The target, a VOC domain-containing protein: MISHVFTGIQDFEKSFSFYSPLMTELGLVLKFKDAGKPWAGWMSADQPRPLFVIGKPYNGEAAQHGNGQMVALLAASRATVQRAYDAALAHGGTCEGPPGLRPQYHPNYYGAYFRDPDGNKLCVCCHHEEADAG

The starting nanobody (VHH): QVQLVESGGGVVQPGRSLRLSCAASGFTFSNYYMGWYRQAPGKQRELVASILLDPDVTNYADSVKGRFTISRDNSKNTMYLQMNSLKPEDTAVYYCATDIIEYFGEKTYWGQGTQVTVSS

Structure prediction before any mutation:
């Protein structure tokens, strides 16, 4: 359905420091990183698409986040949602909604919301029912 | 300009080994995912193995798992494919490739290929 998402950033080193630990918690692996362009992209370990890509805008102007736009990334478990959120806030992200159930969407929706250093809104969420901590 | 040059192909008997090399130039090799593909006569080109920036992160086609090993040496700008226990069905032209994302889409750069023939 989606080939790739390109997210505009201004300071590559700062943005990479934010995204790298976030993507590690989500089990995504780095496909390319080129600070000279700059850009970096992550994929699933077993599928080459979709890609999540960060980079400076093609036209060379300052990156700007879009009001009402959000990329939601899947997490394998509710624990992964918590770790991804904590990593995001520890590395320059801003909270837009802490991890928790959002039953207004559906009974098992567990999600967290935050912005990257350039104000791009992200969600990390898990949709499936979870068994006991045992 | 991106250049990929394969070497190490040849004619071998079943059960033998070959090591393919892919010499890369024109881009920062260590910054990009690399892959080996093959194309048998009358068939579509297929992915055989891939290796990410972390050389421990690799993927293999089911038909070659346990027999083939992909690796990279970033100091030499070279990717390798160690092919053990070769079978007649491994006969193909082998290509190295890299995918580079651009604003207009992903572009795949290919080498010219090296022939591997497994026959008695």
């Amino acid at each position: 359905m989606i080939s790739h998402v390109f997210t505009g950033i201004q300071d590559f080193e700062k943005s990479f420091s934010f995204y790298s630990p976030l993507m590690t918690e989500l089990g995504l692996v780095l496909k390319f990183k080129d600070a000279g362009k700059p850009w970096a992209g992550w994929m699933s370990a077993d599928q080459p698409r979709p890609l999540f890509v960060i980079g400076k805008p093609y036209n060379g102007e300052a990156a700007q986040h879009g009001n009402g736009q959000m990329v939601a990334l899947l997490a394998a478990s509710r624990a992964t949602v918590q770790r991804a959120y904590d990593a995001a806030l520890a590395h320059g992200g801003t909270c837009e909604g802490p991890p928790g159930l959002r039953p207004q969407y559906h009974p098992n929706y567990y999600g967290a919301y935050f912005r990257d250093p350039d104000g791009n809104k992200l969600c990390v969420c898990c949709h499936h029912e979870e068994a006991d901590a045992g | 300009q991106v250049q990929l040059v394969e070497s190490g192909g040849g004619v071998v008997q079943p059960g033998r080994s070959l090591r393919l090399s892919c010499a890369a130039s024109g881009f920062t090799f260590s910054n990009y995912y690399m892959g080996w593909y093959r194309q048998a006569p009358g068939k579509q080109r297929e992915l055989v193995a891939s290796i990410l920036l972390d050389p421990d992160v690799t993927n293999y086609a089911d038909s070659v798992k346990g027999r083939f090993t992909i690796s990279r040496d970033n100091s030499k700008n070279t990717m390798y494919l160690q092919m053990n226990s070769l079978k007649p069905e491994d006969t193909a032209v082998y290509y190295c490739a890299t995918d580079i994302i651009e604003y207009f889409g992903e572009k795949t750069y290919w080498g010219q290929g090296t022939q591997v023939t497994v026959s008695s």

The site was a patch of target β-strands and their neighbouring loops. The nanobody's CDR1 paired backbone to backbone with target K31 and K33, while CDR2 lay against the same strand, from V29 to K33. CDR3 reached the target's aromatic F6, F32, W39 and Y58 and its basic K31 and R49. Residues are numbered sequentially along each chain, not by an antibody scheme. All structures and binding outcomes here were computed, and none was measured experimentally.

## Variant 1: I101V/E106D

Two CDR3 side chains were each shortened by one carbon. I101 had rested on target F32, and E106 had formed salt bridges with target K31 and R49. Predicted affinity fell, and the starting design was kept. The variant could not be placed reliably on the target, so no contacts explained the loss, and neither mutation could be singled out.

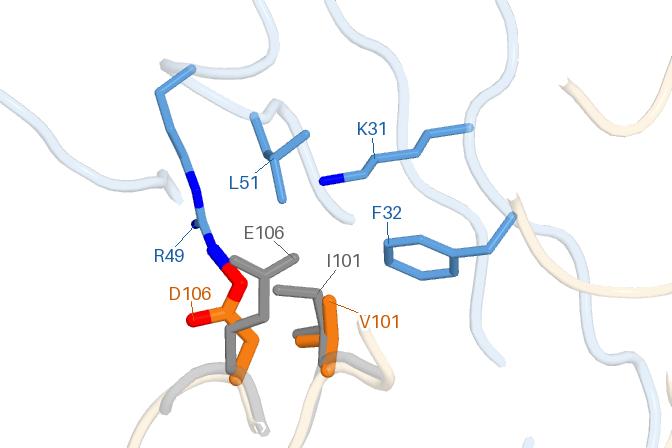
I101V/E106D near target K31, F32 and R49, with old side chains in gray, new ones in orange and target residues in blue. The close-ups each come from a single predicted structure, whose polar contacts are dashed; the text counts only contacts that most of the models share.

## Variant 2: V57G/I101F

V57 in CDR2 had touched target V29, and I101 in CDR3 only target F32. With glycine and phenylalanine in their places, predicted affinity rose sharply, making this the best design so far.

G57 made no lasting contact, and binder N31 and N59 each lost a hydrogen bond to the target backbone. F101, however, reached target H4, F6, W39 and V53 as well as F32. The ring probably filled a largely aromatic pocket, though this pair alone could not apportion the credit. Both mutations were carried forward.

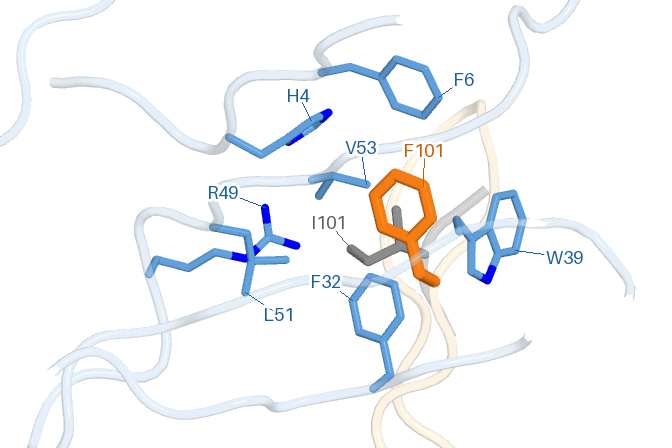
I101F among target H4, F6, F32, W39 and V53.

## Variant 3: E106D

Binder E106, paired with target K31 and R49, was now shortened on its own. Predicted affinity dropped, and glutamate stayed. Aspartate still formed both salt bridges, so no missing partner accounted for the result. The longer side chain may have met the two charges with better geometry.

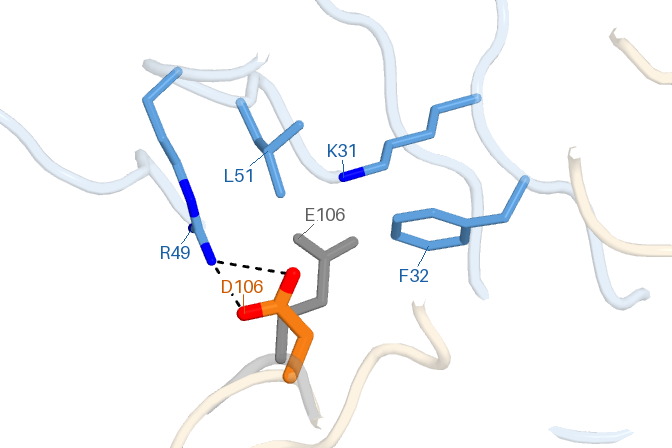
E106D beside target K31 and R49.

## Variant 4: Y103N

Y103 in CDR3 had lain against target F6, W39, P57 and Y58 and hydrogen-bonded to the backbone of K56. Asparagine lowered predicted affinity. It only grazed target W39, while binder F104 picked up contact with target F6 and a backbone hydrogen bond to H4. Those additions apparently did not make up for the lost ring.

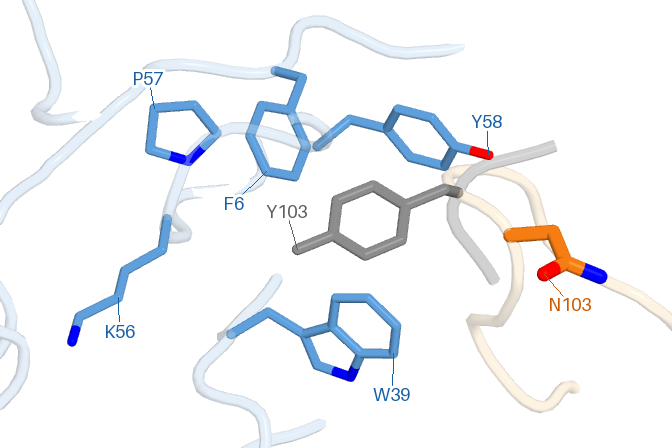
Y103N with target F6, W39, K56, P57 and Y58.

## Variant 5: L53W

Tryptophan replaced the CDR2 leucine that had sat across target L30, F32 and K33. Modelled affinity fell. Despite its size, W53 touched only L30, which suggested that the rigid indole could not settle against the strand as leucine had.

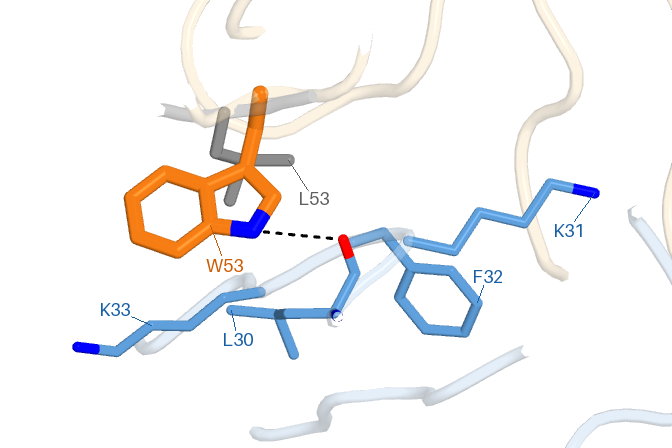
L53W along target L30 to K33.

## Variant 6: F101V

Binder F101, surrounded by target H4, F6, F32, W39 and V53, was cut back to valine. The fall in predicted affinity was large. No trustworthy pose emerged, but a small branched side chain would be expected to leave much of that pocket empty.

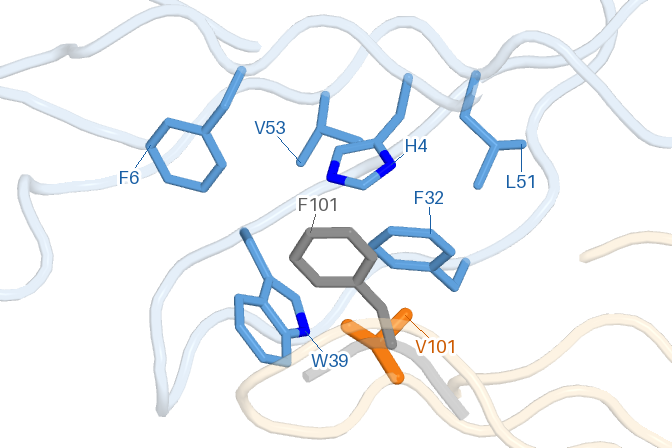
F101V amid target H4, F6, F32, W39 and V53.

## Variant 7: Y33D

Y33 in CDR1 had both leaned on target K31 and shared a backbone hydrogen bond with it. With aspartate there, predicted affinity went down.

D33 kept both interactions and added a salt bridge to that lysine, and binder N31 regained a hydrogen bond to the backbone of target K33. Binder D99, however, lost its packing against the lysine. Because D99 and E106 already paired with this charge, another carboxylate may have cost more in repulsion and desolvation than it returned.

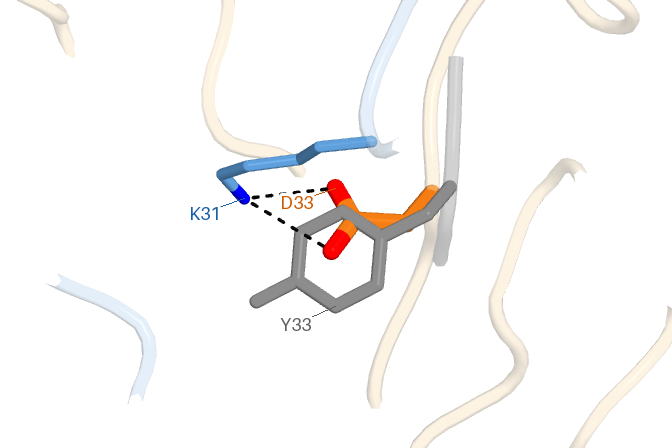
Y33D next to target K31.

## Variant 8: F101I

Binder position 101 went back to isoleucine, giving up the ring that had contacted target H4, F6, F32, W39 and V53. Predicted affinity fell steeply, and the binding pose became uncertain. This variant differed from the start only by V57G, so it pointed to phenylalanine as the main source of the gain in variant 2.

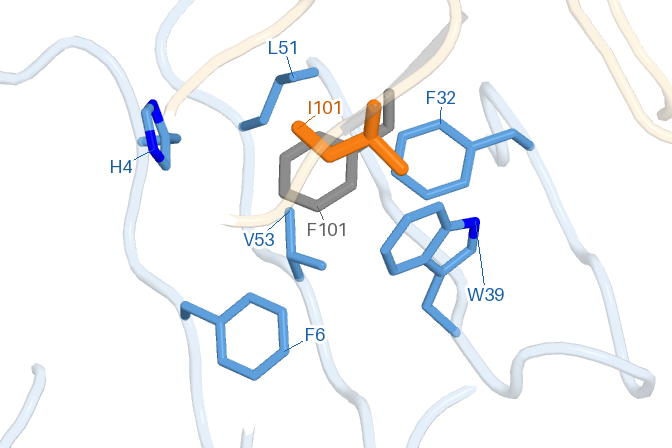
F101I with target H4, F6, F32, W39 and V53.

## Variant 9: E106S

Serine removed the charge with which binder E106 had bridged target K31 and R49. Computed affinity declined. S106 retained a hydrogen bond to R49 but no contact with K31. Taken with the aspartate result, this implied that both charge and reach mattered here.

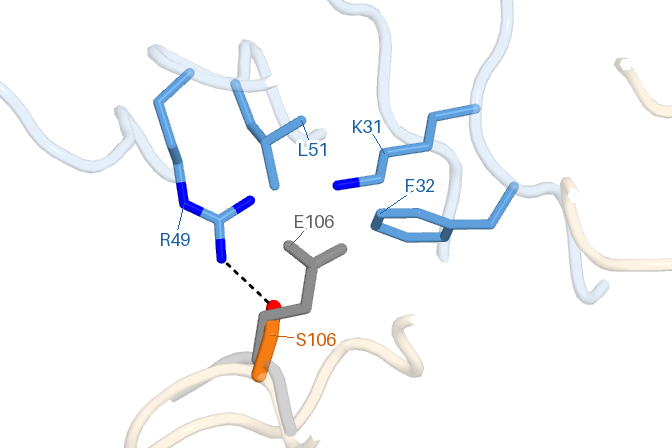
E106S near target K31 and R49.

## Variant 10: Y103L/F104L

Two adjacent CDR3 rings became leucines. Y103 had contacted target F6, W39, P57, Y58 and the K56 backbone, and F104 had rested on Y58. A large drop in predicted affinity followed.

L103 held on to just W39 and Y58, and L104 had no consistent partner, although binder E106 gained contact with target L51. Hydrophobicity alone seemed a poor substitute for flat rings, but the share of each mutation remained unknown.

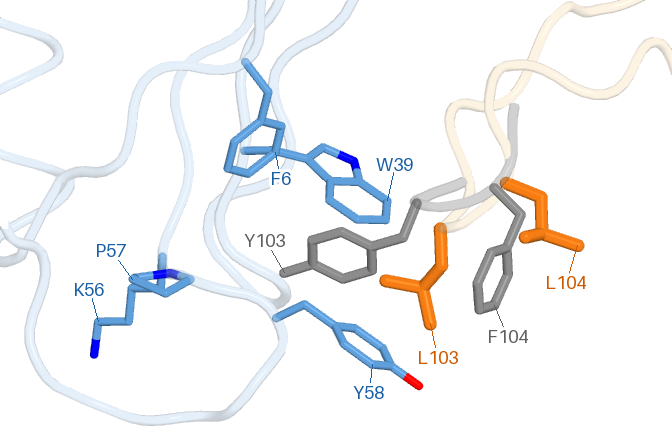
Y103L/F104L beside target F6, W39, P57 and Y58.

## Variant 11: Y103F

This mutation removed only the hydroxyl of binder Y103, its link to the backbone of target K56. Predicted affinity fell. The ring still lay against target F6, W39, P57 and Y58, leaving the lost polar group and its hydrogen bond as the likeliest cause.

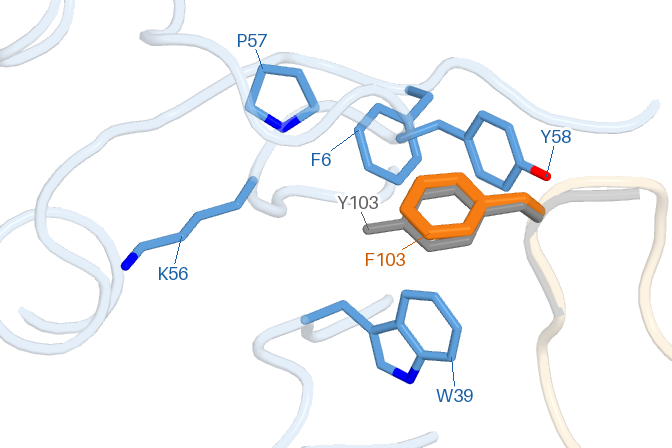
Y103F among target F6, W39, K56, P57 and Y58.

## Variant 12: F101W

Binder F101, in the pocket of target H4, F6, F32, W39 and V53, was enlarged to tryptophan. Predicted affinity rose, and W101 joined the best design so far.

The indole kept all those partners and extended to target L51. Binder Y32 also gained packing against target D34 and a hydrogen bond to W39. With valine and isoleucine well behind phenylalanine, and tryptophan ahead of it, the pocket appeared to reward a broad aromatic surface.

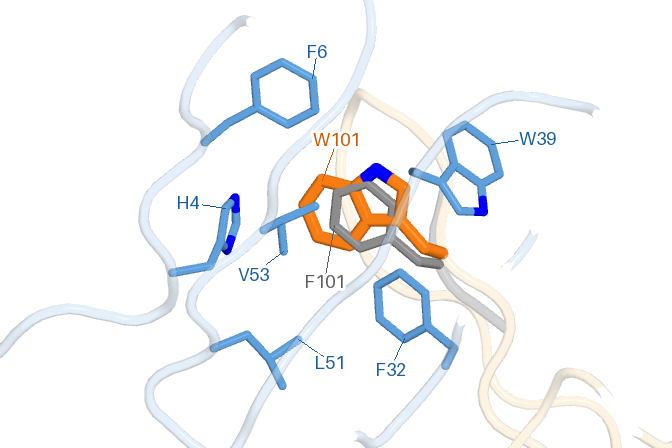
F101W with target H4, F6, F32, W39, L51 and V53.

## Variant 13: L52F

L52 in CDR2 touched only target V29 at this stage. Exchanging it for phenylalanine raised predicted affinity greatly, and this became the best design so far.

F52 spanned target V29, M43 and A45. Its neighbours engaged as well: L53 formed a backbone hydrogen bond with target L30, and D54 met V29 and bonded to the L30 backbone, although binder Y32 lost its packing against target D34. The ring probably covered the hydrophobic patch more fully while helping to seat CDR2 along the strand.

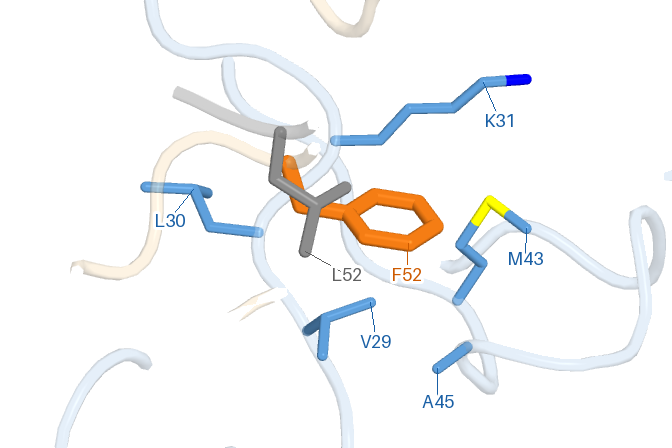
L52F beside target V29, M43 and A45.

## Variant 14: L53A

Binder L53, which had contacted target L30, F32 and K33 and paired with the L30 backbone, was trimmed to alanine. Predicted affinity decreased.

A53 made backbone hydrogen bonds with both L30 and K31 of the target but packed only against F32. Binder D54 left target V29 and switched to bonding L30 through its own backbone. Extra backbone pairing evidently did not replace side-chain packing, and with tryptophan also behind, leucine looked well sized for the spot.

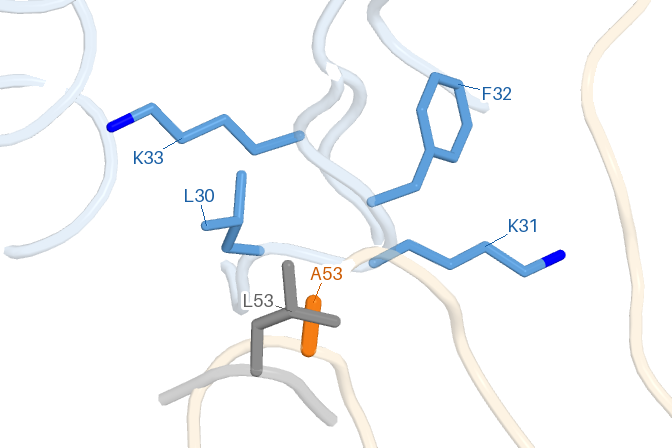
L53A alongside target L30 to K33.

## Variant 15: D54L

D54 in CDR2 had touched target V29 and L30 and hydrogen-bonded to the L30 backbone. Leucine brought modelled affinity down. Only the packing against L30 survived, and the loss plausibly came from placing a nonpolar side chain where a backbone group had had a polar partner.

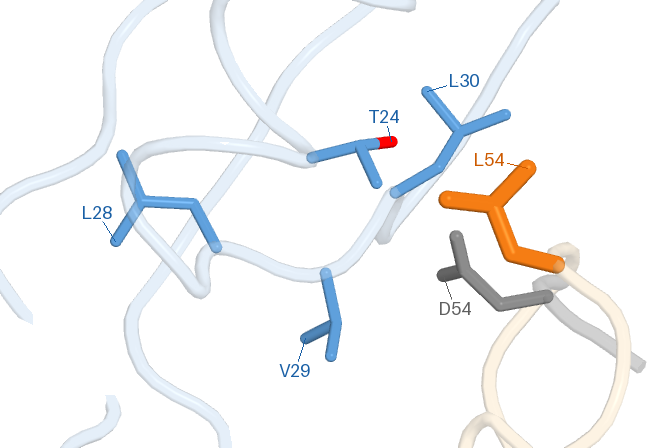
D54L near target T24, L28, V29 and L30.

## Variant 16: Y103H

Histidine took the place of binder Y103, which still contacted target F6, W39, P57, Y58 and the K56 backbone. Predicted affinity was essentially unchanged, and tyrosine was retained.

H103 touched only W39 and Y58, but new contacts appeared elsewhere: binder Y32 with target D34, binder E106 with target L51, and a backbone hydrogen bond from binder F104 to target H4. These may have compensated. The bond to K56 was thus dispensable in this setting, and what histidine shared with tyrosine was an aromatic ring with a polar group.

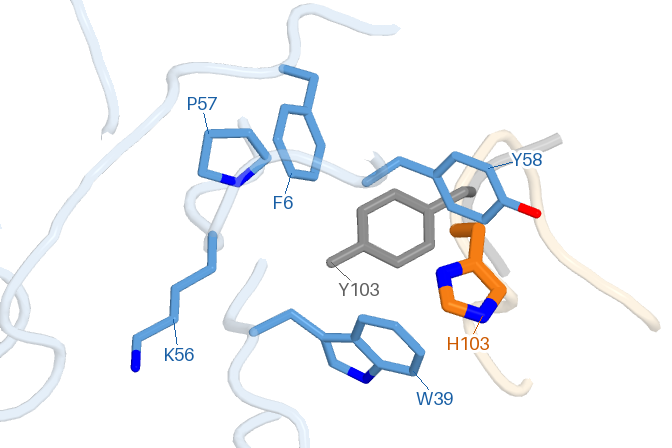
Y103H with target F6, W39, K56, P57 and Y58.

## Variant 17: Y32F/L53Q

Binder Y32 had rested on target F32 and hydrogen-bonded to D34 and W39, while binder L53 had lain along target L30, F32 and K33. Changing them to phenylalanine and glutamine sent predicted affinity far down. The modelled complex was too uncertain to read contacts from. Losing the hydroxyl, making position 53 polar, or both could have been responsible.

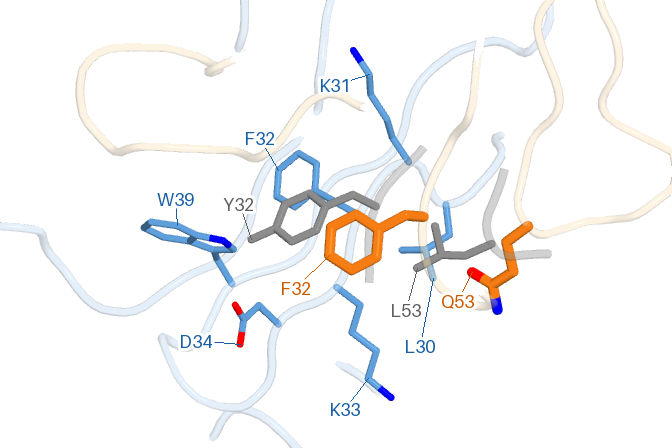
Y32F/L53Q near target L30, F32, K33, D34 and W39.

## Variant 18: Y32S

Binder Y32 alone became serine, shedding the ring that had touched target F32 and carried a hydroxyl out to D34 and W39. Predicted affinity fell heavily. There was no dependable pose to inspect, but serine was presumably too short to supply either the packing or those hydrogen bonds.

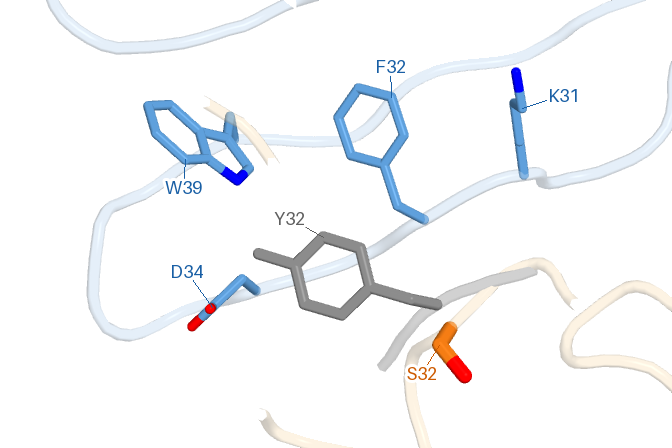
Y32S laid onto the earlier design's pose, with target K31, F32, D34 and W39.

## The final design

The best design overall was variant 13, which carried L52F/V57G/I101W relative to the start and had far higher predicted affinity and a confidently modelled interface.

Its sequence: QVQLVESGGGVVQPGRSLRLSCAASGFTFSNYYMGWYRQAPGKQRELVASIFLDPDGTNYADSVKGRFTISRDNSKNTMYLQMNSLKPEDTAVYYCATDIWEYFGEKTYWGQGTQVTVSS

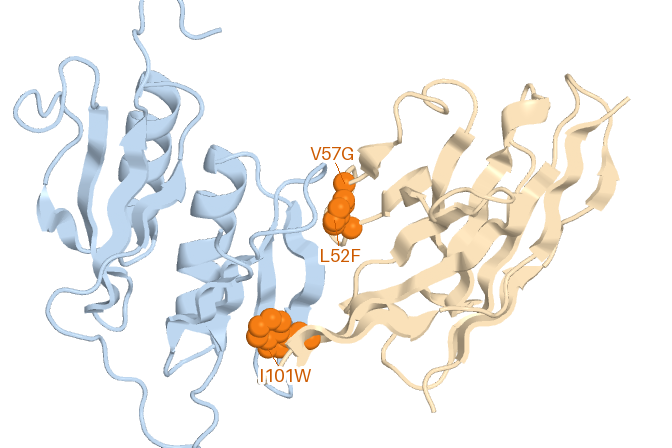
The whole final complex, with the target in pale blue, the binder in pale orange and side chains that differ from the start as orange spheres.

## What this target wants from a binder

The predictions favored a binder that paired its backbone with the target strand from L30 to K33, through binder residues 31, 33 and 53, and set aromatic side chains on the surfaces nearby. Position 101 did best with a large ring, tryptophan ahead of phenylalanine, in the pocket of target H4, F6, F32, W39, L51 and V53. Position 52 preferred phenylalanine to leucine over target V29, M43 and A45. Glycine at 57 came along without evidence of a benefit of its own.

Around those anchors, the predictions favored tyrosine at binder position 32, reaching target D34 and W39, and a polar aromatic at 103, either tyrosine or histidine, against target W39 and Y58. Binder F104 also lay on Y58 but was never changed alone. CDR2 was best served by leucine at 53 and a hydrogen-bonding aspartate at 54. The target's K31 and R49 were best met by glutamate at 106, alongside the unvaried binder D99.

The changes to avoid, by these predictions, were aliphatic side chains at 101, serine at 32, a much larger or smaller residue at 53, a nonpolar one at 54, loss of the ring or its polarity at 103, and a shorter side chain at 106. An extra acid at 33 was also disfavored, even though it formed a new salt bridge.